The target was a RelE/StbE family addiction module toxin from Treponema pedis, possibly just one domain of it. The site combined its N-terminal strand and neighbouring helices, with hydrophobic side chains lying among charged ones.

Target sequence: MTVVLTNAAKKNLKALDKTAAKEIIKYLREIERLENPKIKGKSLKGNLSGLWRYRVMNYRILCRILEDKMIIYVIKIGHRKDVYSRIPVQV

Starting antibody Fv: VH: EVKLVESGPELKKPGETVKISCKASGFTFTDYYMNWVKQAPGKGLKWMGWINANTGIPTYADDFKGRFAFSLETSASTAYLQINNLKNEDTATYFCARMDYYGDDSTYWGQGTTLTVSS VL: DIVMTQAPATLSVTPGDRVSLSCRASQSDDVSVYWYQQKSHESPRLLLKYDNTLDSGIPSRFSGSGSGSDFTLTINSVEPEDVGMYYCQNDNPLSITFGGGTKLEIK

All structures and binding changes here were computed from predicted interfaces, not measured. Numbering runs sequentially along each chain rather than following an antibody scheme.

## Heavy T55V

Heavy T55 in CDR-H2 rested against target E32. The T55V mutant was predicted to perform better than the starting design and became the parent.

Valine reached both target E32 and R33, while heavy W50, N52 and I57 gained contacts with target V4, T2 and M1, respectively. Trading a hydroxyl for a methyl probably suited the aliphatic stems of the two charged side chains.

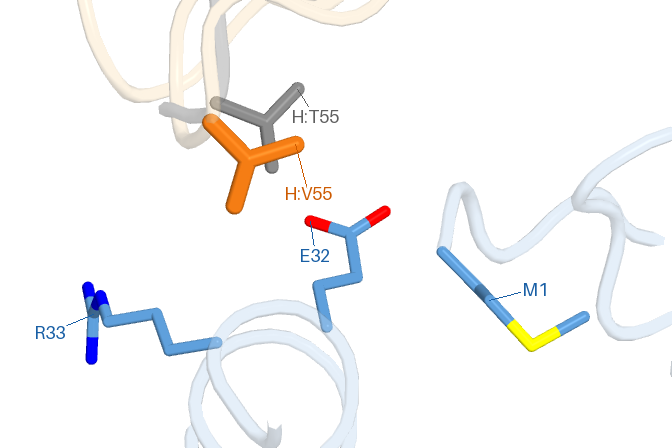
Heavy T55V near target M1, E32 and R33, with the old side chain gray, the new one orange and target residues blue. The close-ups each come from a single predicted structure, whose polar contacts are dashed; the description keeps to bonds found in a majority of the models.

## Heavy D31Y/N54P

Heavy D31 in CDR-H1 formed a salt bridge with target R29, and heavy N54 in CDR-H2 hydrogen-bonded to target E32, R33 and the R29 backbone. Predicted affinity after D31Y/N54P was sharply reduced, so the parent stayed.

The mutant could not be placed reliably. Tyrosine removed a complementary charge and proline a hydrogen-bonding amide, and either loss could have been responsible.

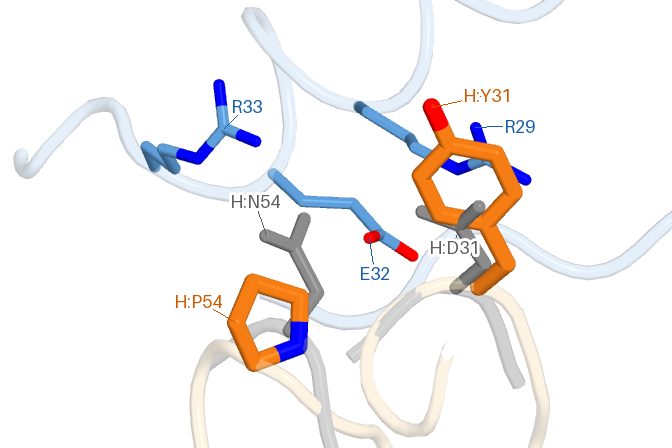
Heavy D31Y/N54P laid onto the parent's pose, beside target R29, E32 and R33.

## Heavy N54R/light L94W

Heavy N54 bonded to target R29, E32 and R33, while light L94 in CDR-L3 lay against target I71 and Y73. In the model, this pair seemed to hurt binding badly, and it was dropped.

No dependable binding geometry emerged. Arginine may have been repelled by the target's arginines, or tryptophan may have been too bulky, but the effects were not separated.

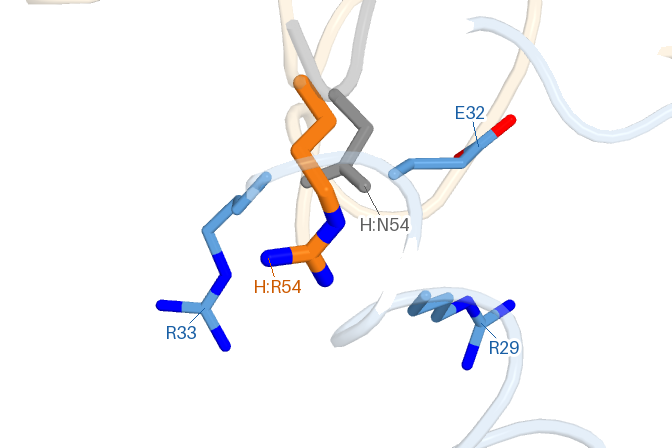
Heavy N54R with target R29, E32 and R33.

## Heavy Y33F

Heavy Y33 in CDR-H1 touched target T2 and hydrogen-bonded to target E32 and the V3 backbone. With Y33F, computed binding went up, and the replacement was kept.

Phenylalanine still met target T2 but gave up the hydrogen bonds, and heavy Y102 lost contact with target L13. These contacts did not explain the gain. Possibly the hydroxyl's bonds had not repaid the cost of taking it out of water.

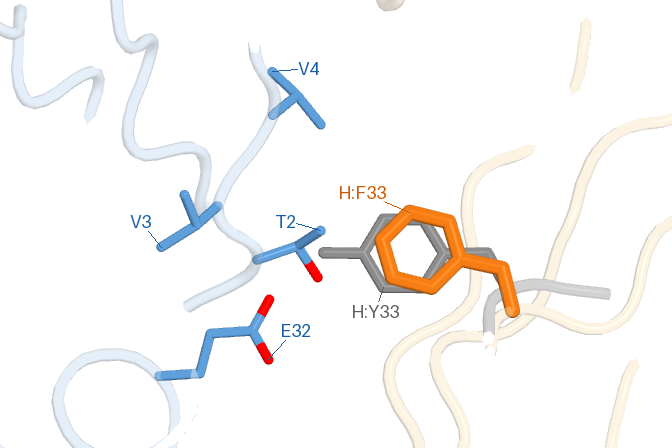
Heavy Y33F with target T2, V3, V4 and E32.

## Heavy Y101W

Heavy Y101 in CDR-H3 leaned on target V4. If tested, Y101W was expected to come out level with the parent, and it was not kept.

Tryptophan lay against target I25 and R29 instead, while heavy F33, W50 and N52 added packing on the target's first strand. The larger ring apparently exchanged one useful spot for another.

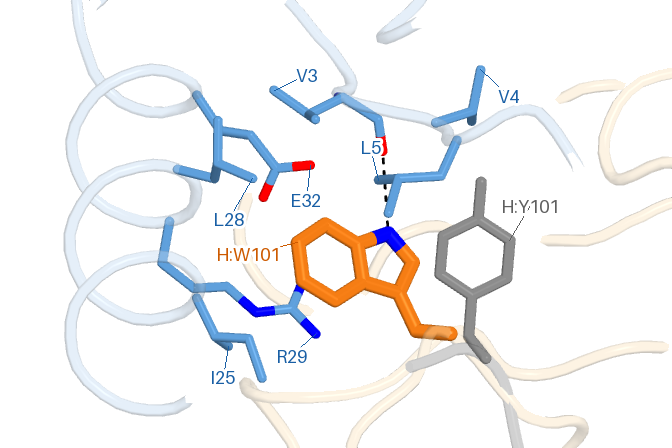
Heavy Y101W among target V4, I25, R29 and their neighbours.

## Light Y50Q

Light Y50 in CDR-L2 lay along target K14. Against the target, the Y50Q mutant was modelled as on par with the parent, which remained in place.

Glutamine only grazed target N7 and K10, and light D91 lost its backbone hydrogen bond to that K10. However, light D51 gained a salt bridge to target K14 and heavy Y102 regained target L13, which may have balanced the losses.

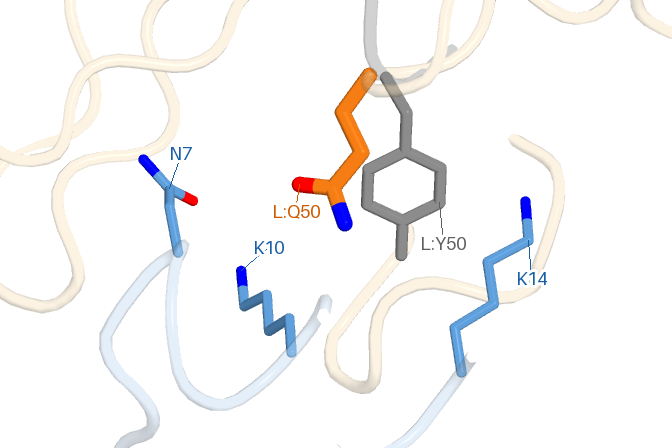
Light Y50Q with target N7, K10 and K14.

## Heavy V55K

Heavy V55 sat against target E32 and R33. Modelled affinity after V55K was greatly reduced, and the mutant was discarded.

There was no trustworthy pose to inspect. Lysine might look like a partner for target E32, but it would also bring positive charge near target R33 and sacrifice valine's compact shape, both plausible costs.

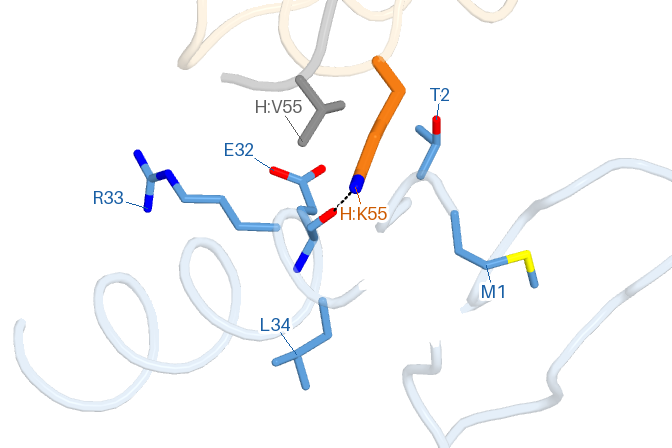
Heavy V55K with target M1, T2, E32, R33 and L34.

## Heavy I57P

Heavy I57 in CDR-H2 covered target M1. By prediction, I57P seemed to hurt binding severely, so isoleucine stayed.

Proline left target M1 and merely brushed T2. Extra packing from heavy W50, N52 and Y102 did not compensate. Losing the hydrophobic contact probably mattered, and proline may also have strained the backbone.

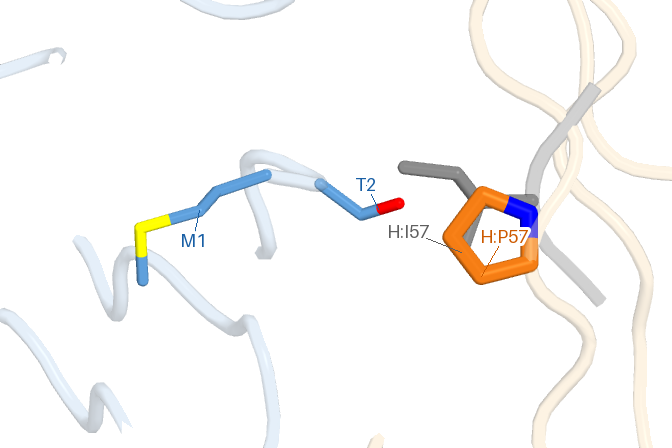
Heavy I57P beside target M1 and T2.

## Heavy F33L/V55Y

Heavy F33 contacted target T2, and heavy V55 contacted target E32 and R33. With F33L/V55Y, predicted binding went down steeply, and neither replacement was retained.

Leucine scarcely reached target T2 and V4, and tyrosine turned to target M1. Despite new polar contacts from heavy D31 and Y101, heavy N54 lost its hydrogen bonds to target R29, E32 and R33. The bulky tyrosine may have pushed CDR-H2 off the helix, though leucine could have shared the blame.

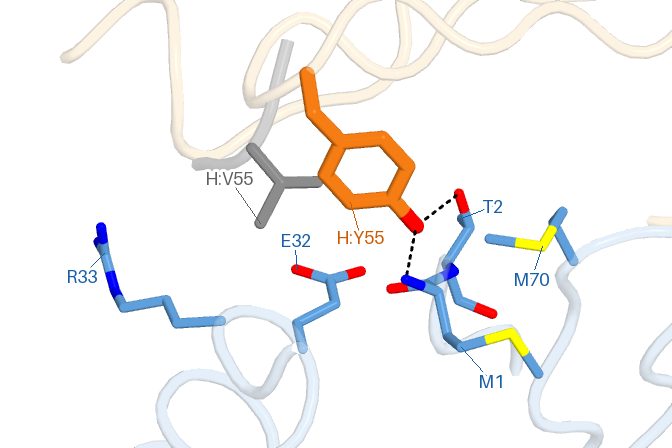
Heavy V55Y with target M1, T2, E32, R33 and M70.

## Heavy N54Q/Y101F

Heavy N54 held target R29, E32 and R33, and heavy Y101 touched target V4. N54Q/Y101F was expected to finish about even with the parent and was not carried forward.

Glutamine preserved the hydrogen bonds and engaged target R29 further, while phenylalanine met target V3 and V4. Heavy V55, though, lost target R33. Keeping an amide and an aromatic ring probably conserved what both positions supplied.

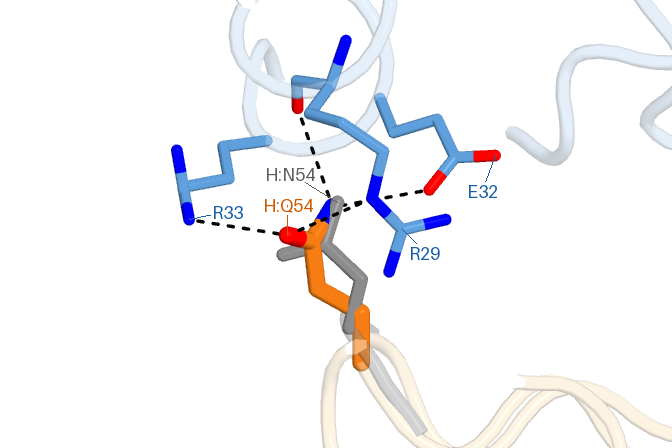
Heavy N54Q with target R29, E32 and R33.

## Heavy Y101W/light P93F

Heavy Y101 rested on target V4, and light P93 in CDR-L3 fitted against target V4, L5 and T6. This mutant performed far worse than the parent in the prediction and was set aside.

The pose shifted. Tryptophan met target V4, L5 and K10, the phenylalanine backbone bonded to target Y73, and CDR-H2 lost hydrogen bonds to target R29 and E32. Since heavy Y101W alone had been neutral, light P93F was the likely cause, by itself or in combination. A large ring may not have fitted where proline had.

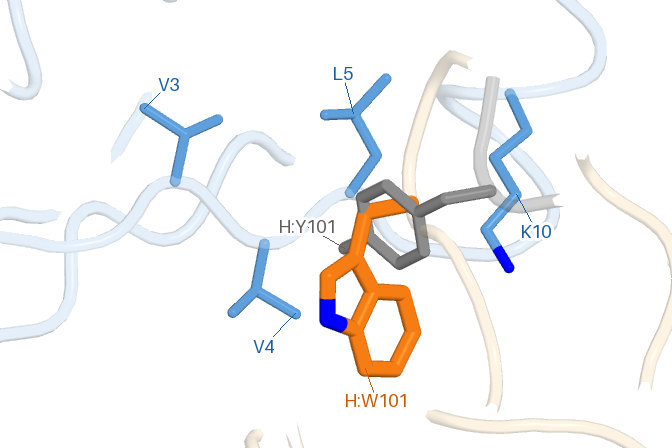
Heavy Y101W with target V3, V4, L5 and K10.

## Heavy G103D/light S32R

Heavy G103 in CDR-H3 made only glancing contact with target K14, while light S32 in CDR-L1 sat on target N7. Computed affinity after the pair was reduced, leaving the parent unchanged.

Aspartate hardly reached target I25. Arginine kept the target N7 contact but came close to the positive K10. Heavy D104 gained a salt bridge to target K14, yet heavy Y102 and light D30 lost contacts. Charge repulsion and an acid beside a hydrophobic surface were both plausible causes.

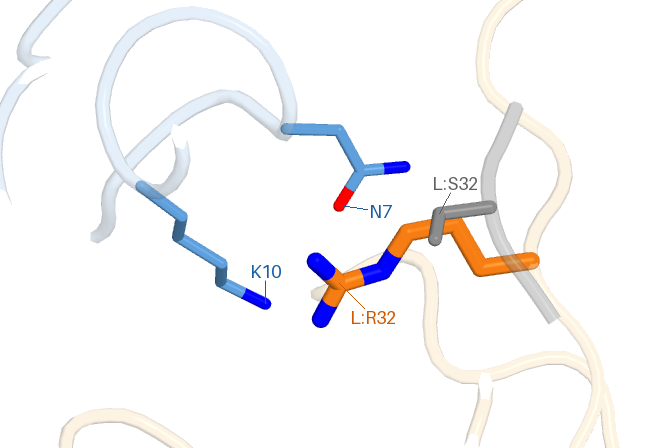
Light S32R beside target N7 and K10.

## Light L94Q

Light L94 pressed against target Y73. In the calculation, L94Q seemed to hurt binding heavily, and leucine was retained.

Glutamine only skimmed target I71 and Y73. That strand surface probably needed a nonpolar partner, which an amide of similar size could not provide.

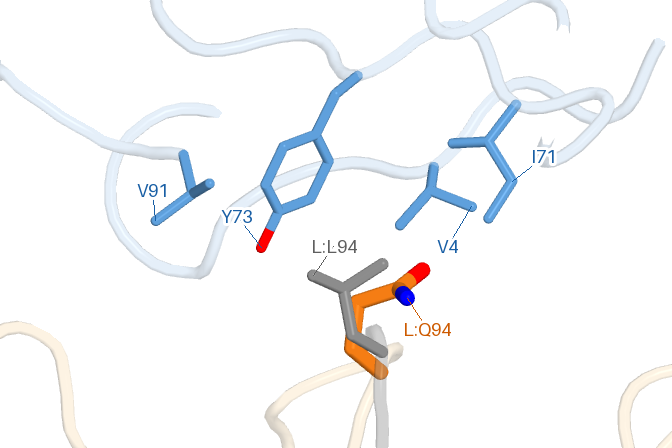
Light L94Q with target V4, I71, Y73 and V91.

## Heavy G103L/light D91N

Heavy G103 just brushed target K14, while light D91 in CDR-L3 held target K10 through a salt bridge and a backbone hydrogen bond. With both replaced, modelled binding went up, and this mutant became the parent.

Leucine nestled among target L13, K14, A21 and I25. Asparagine hydrogen-bonded to target N7, and heavy D100 gained packing against target K10. Covering a hydrophobic patch that glycine had left open was an attractive explanation, but neither replacement was tried alone.

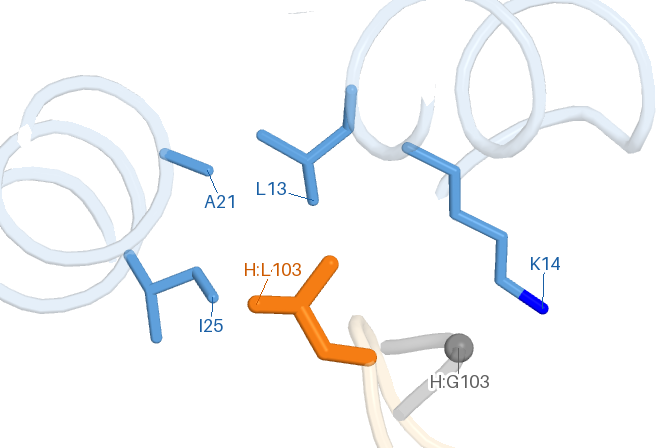
Heavy G103L with target L13, K14, A21 and I25.

## Heavy V55T/Y102W

Heavy V55 touched target E32 and R33, and heavy Y102 in CDR-H3 sat among target L5, L13, I25 and L28. If tested, V55T/Y102W was expected to come out behind the parent, so it was dropped.

Threonine lost target R33, and heavy N54 stopped packing there too. Tryptophan exchanged target L13 for V3. The result agreed with the earlier preference for valine over threonine, leaving tryptophan's own effect unknown.

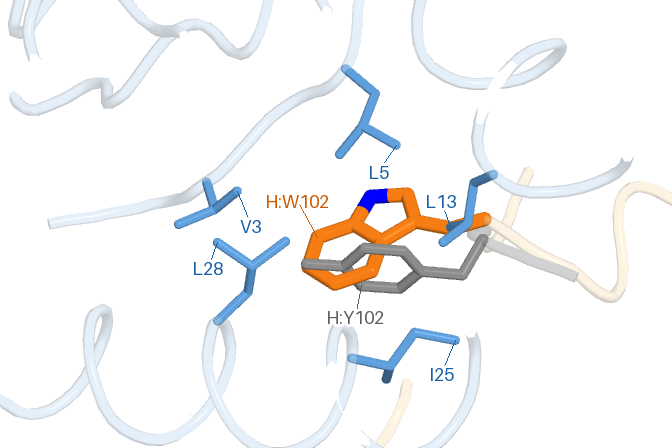
Heavy Y102W with target V3, L5, L13, I25 and L28.

## Light L94F

Light L94 still lay against target Y73. The L94F mutant was predicted to perform on par with the parent and was not adopted.

Phenylalanine spread across target L66, I71 and Y73, while light N91 lost its hydrogen bond to target N7. Hydrophobic character seemed to matter more here than extra reach.

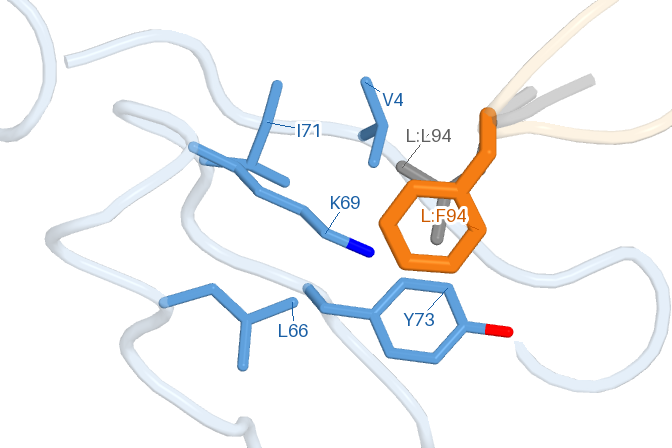
Light L94F with target V4, L66, K69, I71 and Y73.

## Heavy F33R

Heavy F33 now rested on both target T2 and V4. Predicted affinity after F33R was essentially unchanged, and phenylalanine stayed.

Arginine hydrogen-bonded to the target V3 backbone, and the light chain's contacts around target N7 rearranged. The polar bond may have offset the lost packing, suggesting that a ring was not essential.

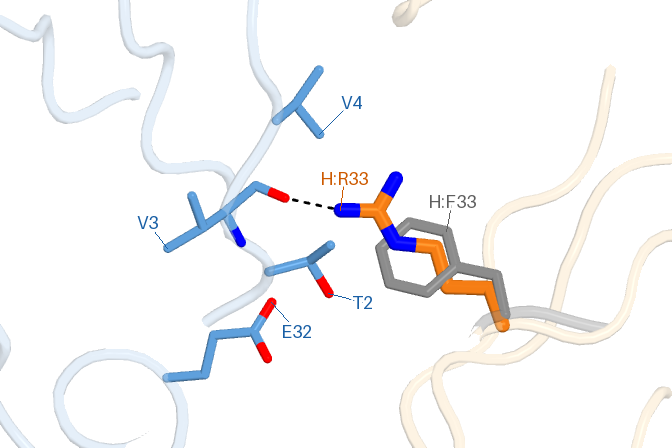
Heavy F33R with target T2, V3, V4 and E32.

## The best design and what the target favored

The best design carried heavy Y33F/T55V/G103L and light D91N. It was predicted to bind far better than the start, with a confidently modelled interface.

Final Fv: VH: EVKLVESGPELKKPGETVKISCKASGFTFTDYFMNWVKQAPGKGLKWMGWINANVGIPTYADDFKGRFAFSLETSASTAYLQINNLKNEDTATYFCARMDYYLDDSTYWGQGTTLTVSS VL: DIVMTQAPATLSVTPGDRVSLSCRASQSDDVSVYWYQQKSHESPRLLLKYDNTLDSGIPSRFSGSGSGSDFTLTINSVEPEDVGMYYCQNNNPLSITFGGGTKLEIK

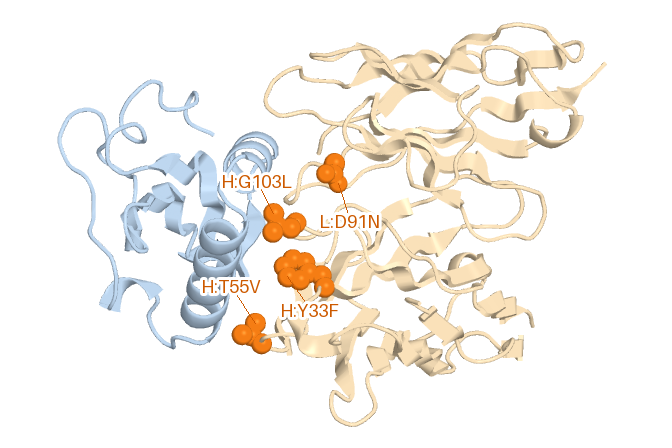
The whole final complex, with the target pale blue, the binder pale orange and side chains that differ from the start as orange spheres.

Along the target helix bearing R29, E32 and R33, the predictions favored designs with an acid at heavy 31, amides at heavy 52 and 54, and a compact nonpolar residue at heavy 55. On the target's first strand, they favored keeping heavy I57 and probably light P93. Phenylalanine beat tyrosine at heavy 33, and arginine later matched it.

The best design covered the hydrophobic patch around target L13 and I25 with an aromatic at heavy 102 and leucine at heavy 103, the latter introduced together with light N91. Heavy D100 and D105 paired with target K10 and K14, and light D30, S32 and N91 surrounded target N7. Light 94 called for a hydrophobe such as leucine or phenylalanine against target Y73, whereas heavy 101 accepted other aromatics and light 50 accepted glutamine.

The predictions disfavored lysine at heavy 55, proline at heavy 57 and glutamine at light 94. With less certainty, because the replacements came in pairs, they also argued against losing the amide at heavy 54, putting large rings at heavy 55 or light 93, and adding positive charge beside target K10.